Side-chain swaps in a minibinder against an actinomycete carrier domain

The target is a carrier domain-containing protein from Actinomycetes, and the sequence here may be just one domain of it. The binder is a helical minibinder of 89 residues.

Target sequence: MSAESTTREQIASVTAEYLATELKISADGISGADALRDLPGADSMKLLRVVSKLERQWDVEFEDEAIFAVKTVDELVALVEKSVGGDLAKS

Starting binder: SPAKRRRRLRRTLRGVRPMIRMEIKEALKGAGGENAGQLRELWREVKAVEKIEADPNLSEAALRRVLAKYHAIYEKLLAVRRMIAARNA

Modelled complex:
């Protein structure tokens, strides 16, 4: 996979996969517009574990305030995209 | 590497600790009687874990034990919240 494979679409796919695994639901049932707290089985601890997995996936560290501002799946994807894009620009 | 794993554990704890504190405080707003007492006990448990966590020289194993303590407190919090919800039904 090239550097171009780290796209918003790939980030969205990995995010949905981690949410599905952690919450024990189908990735097909996760929409970008879904509120994270409304996903079946969600609680704050499980959601923080997903955030931690995403940080490890791309070796990034999100700002605490940015994590707390995220409400939807799309917003989580956008946070990852911004963090990954910023780190690549620095290298 | 061991240093990277310690850093990641510290990163995780930075998110978990304030989340648990906030959720206990929110639960207390709607709780009375025995449930309020249970929540105040959980708050005391969080403060005890925070004292352990405050040591900057904790080993990776000690940090994992701190995280496990927060997980256990959170499970108890979820149980108390279920009891409050059942009483309000």
């Amino acid at each position: 996979m090239s550097a171009e494979s780290t796209t918003r679409e790939q980030i969205a796919s990995v995010t949905a996969e981690y949410l599905a695994t952690e919450l024990k639901i189908s990735a097909d049932g996760i929409s970008g517009a879904d509120a994270l707290r409304d996903l079946p089985g969600a609680d704050s601890m499980k959601l923080l574990r997903v955030v931690s997995k995403l940080e490890r996936q791309w070796d990034v560290e999100f700002e605490d305030e940015a994590i707390f501002a995220v409400k939807t799946v799309d917003e989580l994807v956008a946070l990852v995209e911004k963090s990954v894009g910023g780190d690549l620009a620095k290298s | 590497s061991p240093a990277k794993r310690r850093r990641r554990l510290r990163r995780t704890l930075r998110g978990v600790r304030p989340m648990i504190r906030m959720e206990i405080k929110e639960a207390l707003k709607g709780a009375g009687g025995e449930n309020a007492g249970q929540l105040r006990e959980l708050w005391r448990e969080v403060k005890a874990v925070e004292k352990i966590e405050a040591d900057p020289n904790l080993s990776e194993a000690a940090l994992r034990r701190v995280l496990a303590k927060y997980h256990a407190i959170y499970e108890k919090l979820l149980a108390v919240r279920r009891m409050i919800a059942a009483r309000n039904a």

The site is largely helical. The target's M45, L48, I67 and F68 offer nonpolar surface, with D43, S44 and R49 near M45, while E55, D59, E61 and D64 form an acidic stretch. In the starting binder, helix 1 faces that stretch with K4, R7, R8, R11 and R14, and meets the region around the target's M45 with V16, M19, I20 and E23. H71 and Y74 join in from the binder's helix 3.

All structures and effects here are computed predictions, and real binding may differ. Each mutant is made from the running best, initially the starting binder.

1. Relative to the running best, Y74->M makes the predicted interaction with the target far weaker. The tyrosine, on helix 3, lies against the target's D43 and M45 and hydrogen-bonds to the backbone of S44. Methionine has neither the ring nor the hydroxyl, so either loss could matter. The mutant cannot be placed reliably on the target, which leaves its new contacts unknown. Y74 stays.

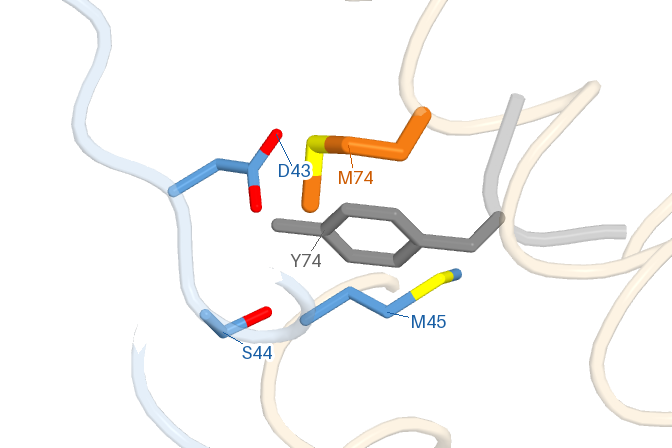
Y74->M beside the target's D43, S44 and M45, with the old side chain gray, the new one orange and target residues blue. Each close-up shows one of several predicted models, with close polar atoms joined by dashes; the text follows the consensus of the predictions, so the two can differ.

2. If the binder takes on R11->N and Y74->R, its engagement with the target is expected to be severely impaired. R11, on helix 1, forms salt bridges with the target's E55, E61 and D64 and bonds to the backbone of F62. Short, neutral asparagine is unlikely to do that job, and the other swap removes the aromatic ring from the target's M45. No dependable binding geometry emerges, and the damage cannot be apportioned between the swaps. Neither is kept.

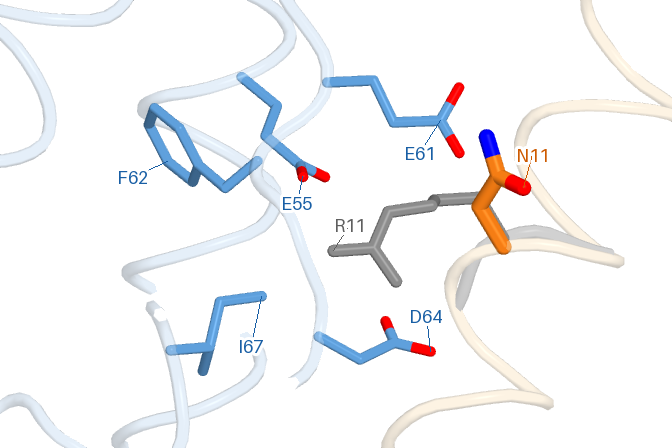
R11->N near the target's E55, E61, F62 and D64, with the mutant laid onto the earlier design's pose.

3. Put simply, R14->M with M19->W is predicted to make this binder stick much less tightly. On helix 1, R14 pairs with the target's E61, and M19 rests against its S44, M45 and L48. The swaps remove a charge and replace a flexible chain with a bulky indole. Either could be responsible, and the mutant's placement is too uncertain to tell. Both are dropped.

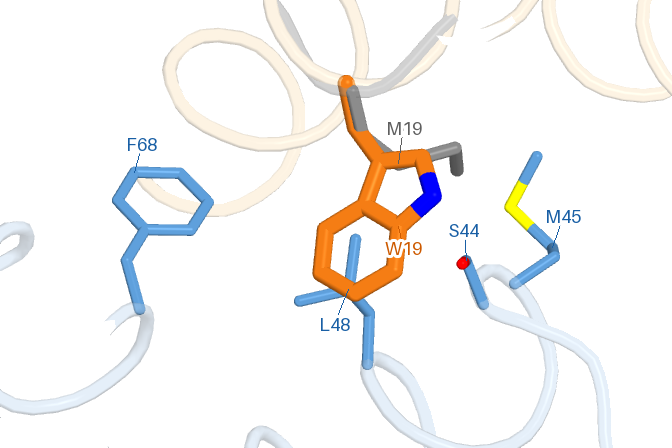
M19->W near the target's S44, M45, L48 and F68, with the mutant superimposed on the earlier design's pose.

4. Compared with the running best, G15->R makes the modelled interaction stronger. Glycine, on helix 1, only grazes the target's L48. Arginine lies along the target's L48 and I67, forms salt bridges with E55 and D64, and hydrogen-bonds to the backbone of F62. Its aliphatic stem and charged tip seem well suited to this border between nonpolar and acidic surface. The binder's R11 gives up its bonds to the target's F62 and D64, the binder's M19 leaves the target's L48, and the binder's R8 comes near the like-charged target residue R56. The mutant becomes the running best.

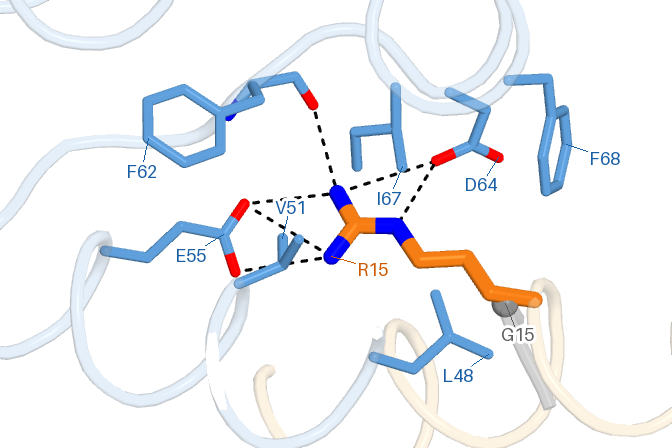
G15->R among the target's L48, E55, F62, D64 and I67.

5. With V16->M and M19->W, the binder's engagement is predicted to be greatly impaired. Position 16, on helix 1, still touches the target's M45, but tryptophan at 19 trades M45 for F68 while keeping S44. On the binder's helix 3, H71 also loses the target's M45, and Y74 moves its hydrogen bond from the target's S44 backbone to D43. The added bulk may disturb the fit around M45, though neither swap is tested alone. Neither carries forward.

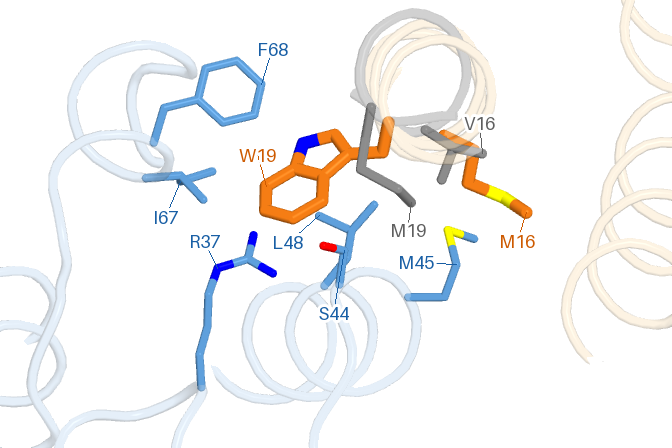
V16->M and M19->W beside the target's S44, M45, L48 and F68.

6. In short, R15->I is expected to make the binder stick less tightly. Isoleucine contacts the target's L48, D64, I67 and F68, but cannot form arginine's salt bridges or its bond to the F62 backbone. The binder's R11 recovers that backbone bond, yet this and the nonpolar packing apparently fall short of replacing the charged tip. R15 stays.

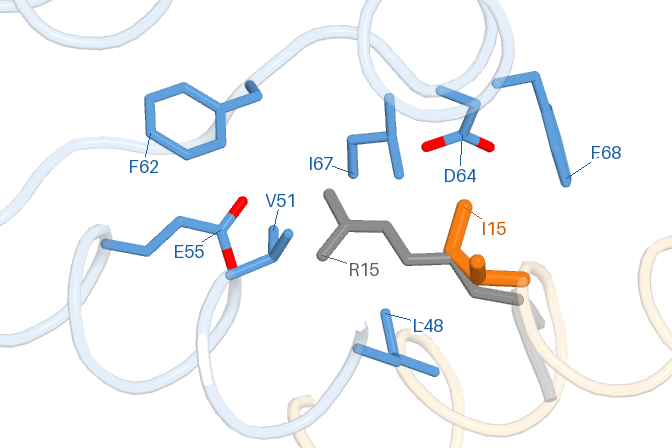
R15->I among the target's L48, E55, D64, I67 and F68.

7. Relative to the running best, T12->H strengthens the predicted interaction. Threonine, on helix 1, merely brushes the target's S52, whereas the histidine ring settles against its L48 and R49. The binder's M19 also regains the target's L48, and the binder's R8 is no longer close to the target's R56. Fuller coverage of L48 is a plausible reason for the gain. H12 joins R15 in the running best.

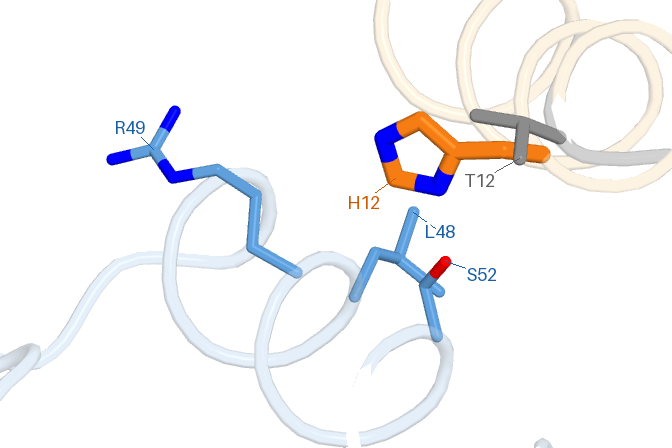
T12->H beside the target's L48, R49 and S52.

8. If the binder takes on L78->K, its predicted engagement is essentially preserved. Leucine, on helix 3, hardly reaches the target's D43, while lysine lies against it and forms a salt bridge. However, the lysine is also near the target's K46, and the binder's E75 now sits close to the target's D43. These like-charge encounters may cancel the benefit. The swap is not kept.

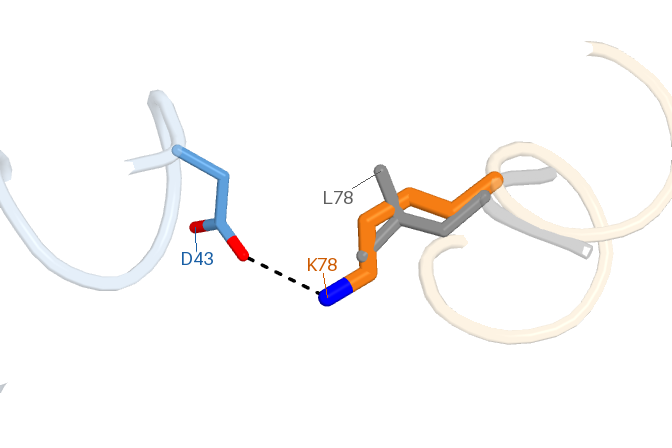
L78->K beside the target's D43.

9. Put simply, R14->G leaves the binder predicted to stick about as before. In the running best, R14 now pairs with the target's D64. Glycine makes no lasting contact, while the binder's R11 picks up the bond to the target's F62 backbone. The lost bridge may be dispensable because the binder's R15 already engages the same aspartate. The running best retains R14.

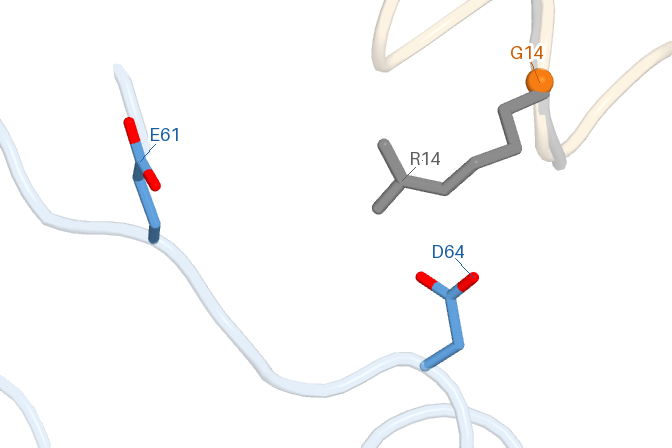
R14->G near the target's E61 and D64.

10. Against the running best, E23->L makes the computed interaction weaker. The glutamate, on helix 1, hydrogen-bonds to the target's S44. Leucine cannot, and finds no stable contact of its own. The binder's Y74 gains a hydrogen bond to the target's D43, but the result suggests that S44 is better served by a polar partner here. E23 stays.

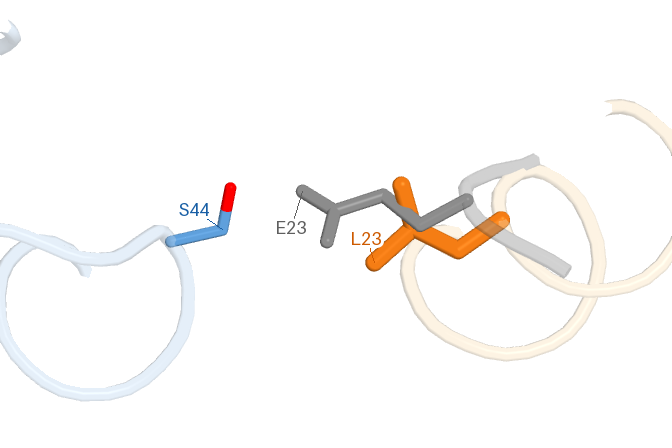
E23->L beside the target's S44.

11. If the binder takes on R15->H, its engagement is expected to be impaired. Histidine keeps contact with the target's L48 and hydrogen-bonds to D64, but loses I67 and the salt bridges. The bond to the target's F62 backbone passes to the binder's R11. Shorter and mostly neutral, histidine probably cannot span the acidic pair as arginine does. The swap is dropped.

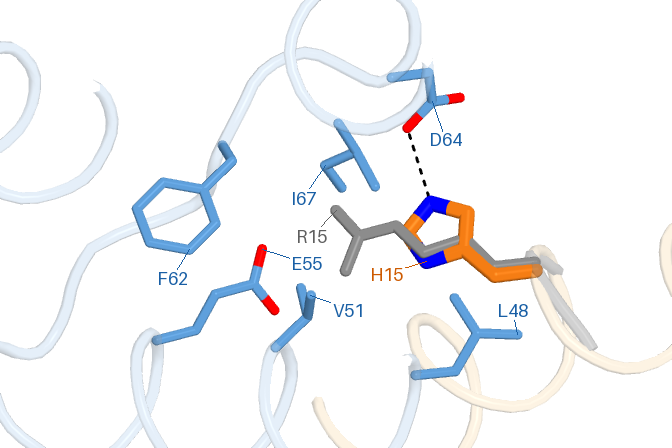
R15->H among the target's L48, E55, F62, D64 and I67.

12. In plain terms, L78->M is predicted to leave the binder sticking much as it did. Leucine has only a glancing contact with the target's D43, and methionine has no persistent one. This looks like a rim position where one nonpolar side chain serves as well as another. L78 remains.

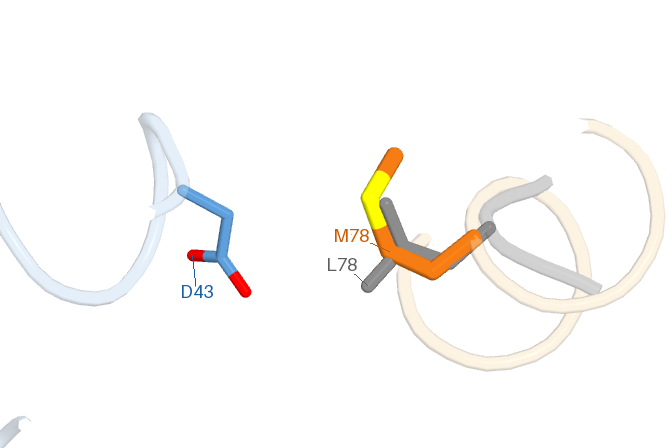
L78->M near the target's D43.

13. Relative to the running best, R15->Y makes the modelled interaction far weaker. Tyrosine lies against the target's L48, D64, I67 and F68 and hydrogen-bonds to D64, while the binder's R11 again takes over the bond to the target's F62. As with isoleucine and histidine, the salt bridges are gone. The contacts do not explain why this loss is so much larger, though a big, rigid ring may fit poorly. R15 stays.

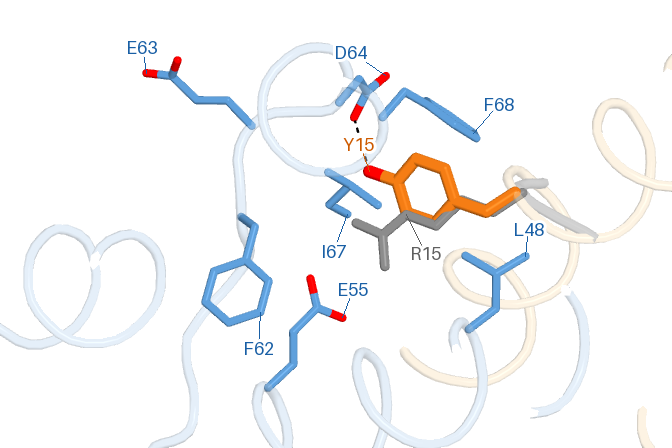
R15->Y among the target's L48, E55, D64, I67 and F68.

14. With K4->R, the binder's engagement is expected to be preserved. Near the start of helix 1, lysine and arginine each form a salt bridge with the target's D59, so either positive group appears adequate. The running best keeps K4.

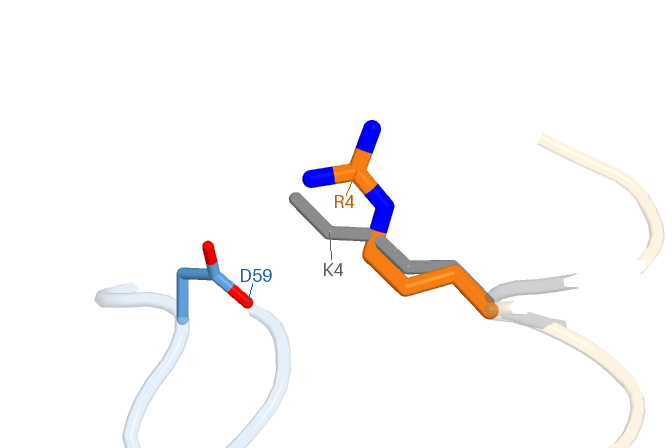
K4->R beside the target's D59.

15. Put simply, R7->N is predicted to make little difference to how tightly the binder sticks. R7, on helix 1, pairs with the target's E61 in the starting design but has no consistent partner in the running best. Asparagine has none either, so there is presumably little to lose. The swap is not adopted.

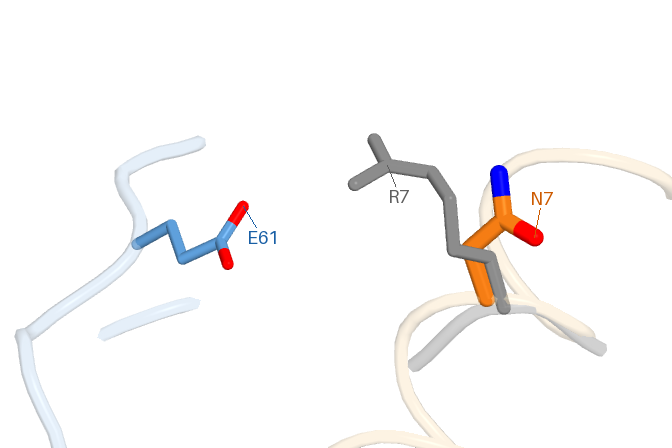
R7->N near the target's E61.

16. Compared with the running best, R7->N with H71->S makes the predicted interaction neither appreciably stronger nor weaker. Position 7 remains disengaged. H71, on helix 3, by now only skims the target's M45 and R49, and serine does the same, which suggests that the histidine ring contributes little. Neither swap is kept.

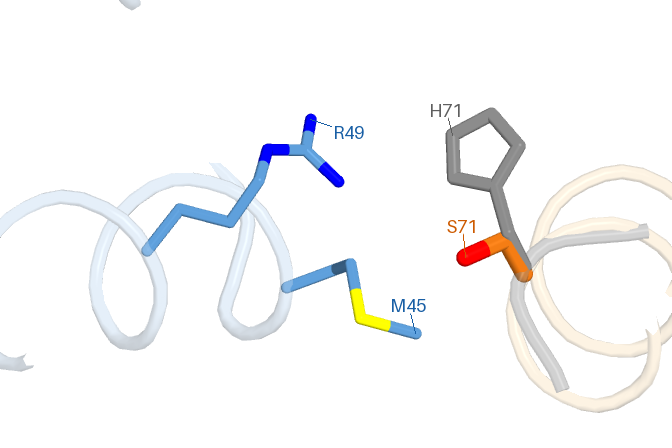
H71->S near the target's M45 and R49.

17. If the binder takes on P18->K and H71->E, its engagement is predicted to be enhanced. Proline, on helix 1, has no regular contact, whereas lysine forms a salt bridge with the target's D64 and leans on F68. Removing proline may also favor the helix. At 71, glutamate turns histidine's faint contacts into packing against the target's M45 and a salt bridge with R49. Each swap adds a complementary charge, but neither is isolated, so the gain belongs to the pair. Both are kept.

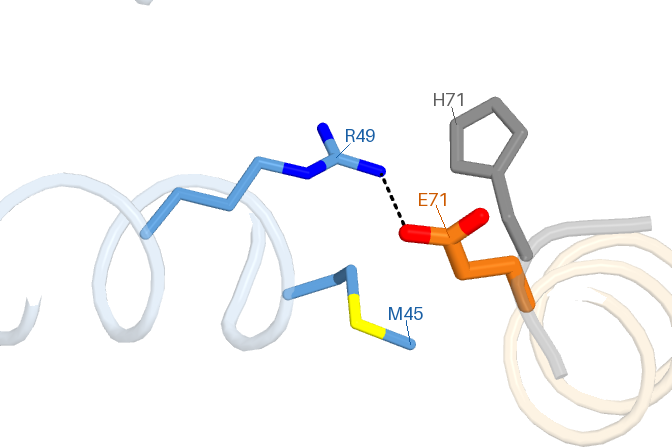
H71->E beside the target's M45 and R49.

The best design overall carries T12->H, G15->R, P18->K and H71->E. It is predicted to bind far better than the starting binder, and its interface is modelled with confidence.

Final binder: SPAKRRRRLRRHLRRVRKMIRMEIKEALKGAGGENAGQLRELWREVKAVEKIEADPNLSEAALRRVLAKYEAIYEKLLAVRRMIAARNA

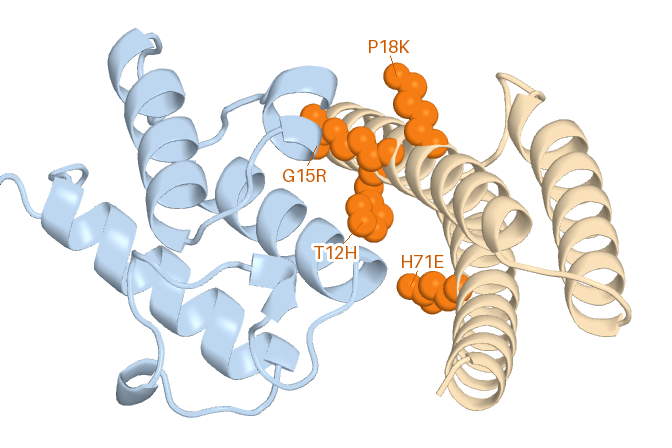
The whole final complex, with the target pale blue, the binder pale orange and side chains that differ from the start as orange spheres.

The predictions favor a binder that meets the target's acidic stretch with long, positive side chains and covers the nonpolar surface beside it. Binder position 15 is the clearest case: arginine crosses the target's L48 and I67 to reach E55, D64 and the F62 backbone, and outranks glycine, isoleucine, histidine and tyrosine. The binder's K4, R8, R11 and K18 extend the charge pairing, while histidine at 12 covers the target's L48 and R49.

Around the target's S44 and M45, the favored binder keeps nonpolar V16 and M19, a hydrogen-bonding glutamate at 23 and tyrosine at 74. Glutamate at 71, facing the target's R49, is favored together with lysine at 18. Binder positions 4, 7, 14 and 78 tolerate the swaps tried, so a salt bridge gained or lost need not change predicted binding. The predictions argue against replacing the binder's R15 or Y74, making position 23 nonpolar and, less certainly because it is only seen alongside other swaps, putting tryptophan at 19.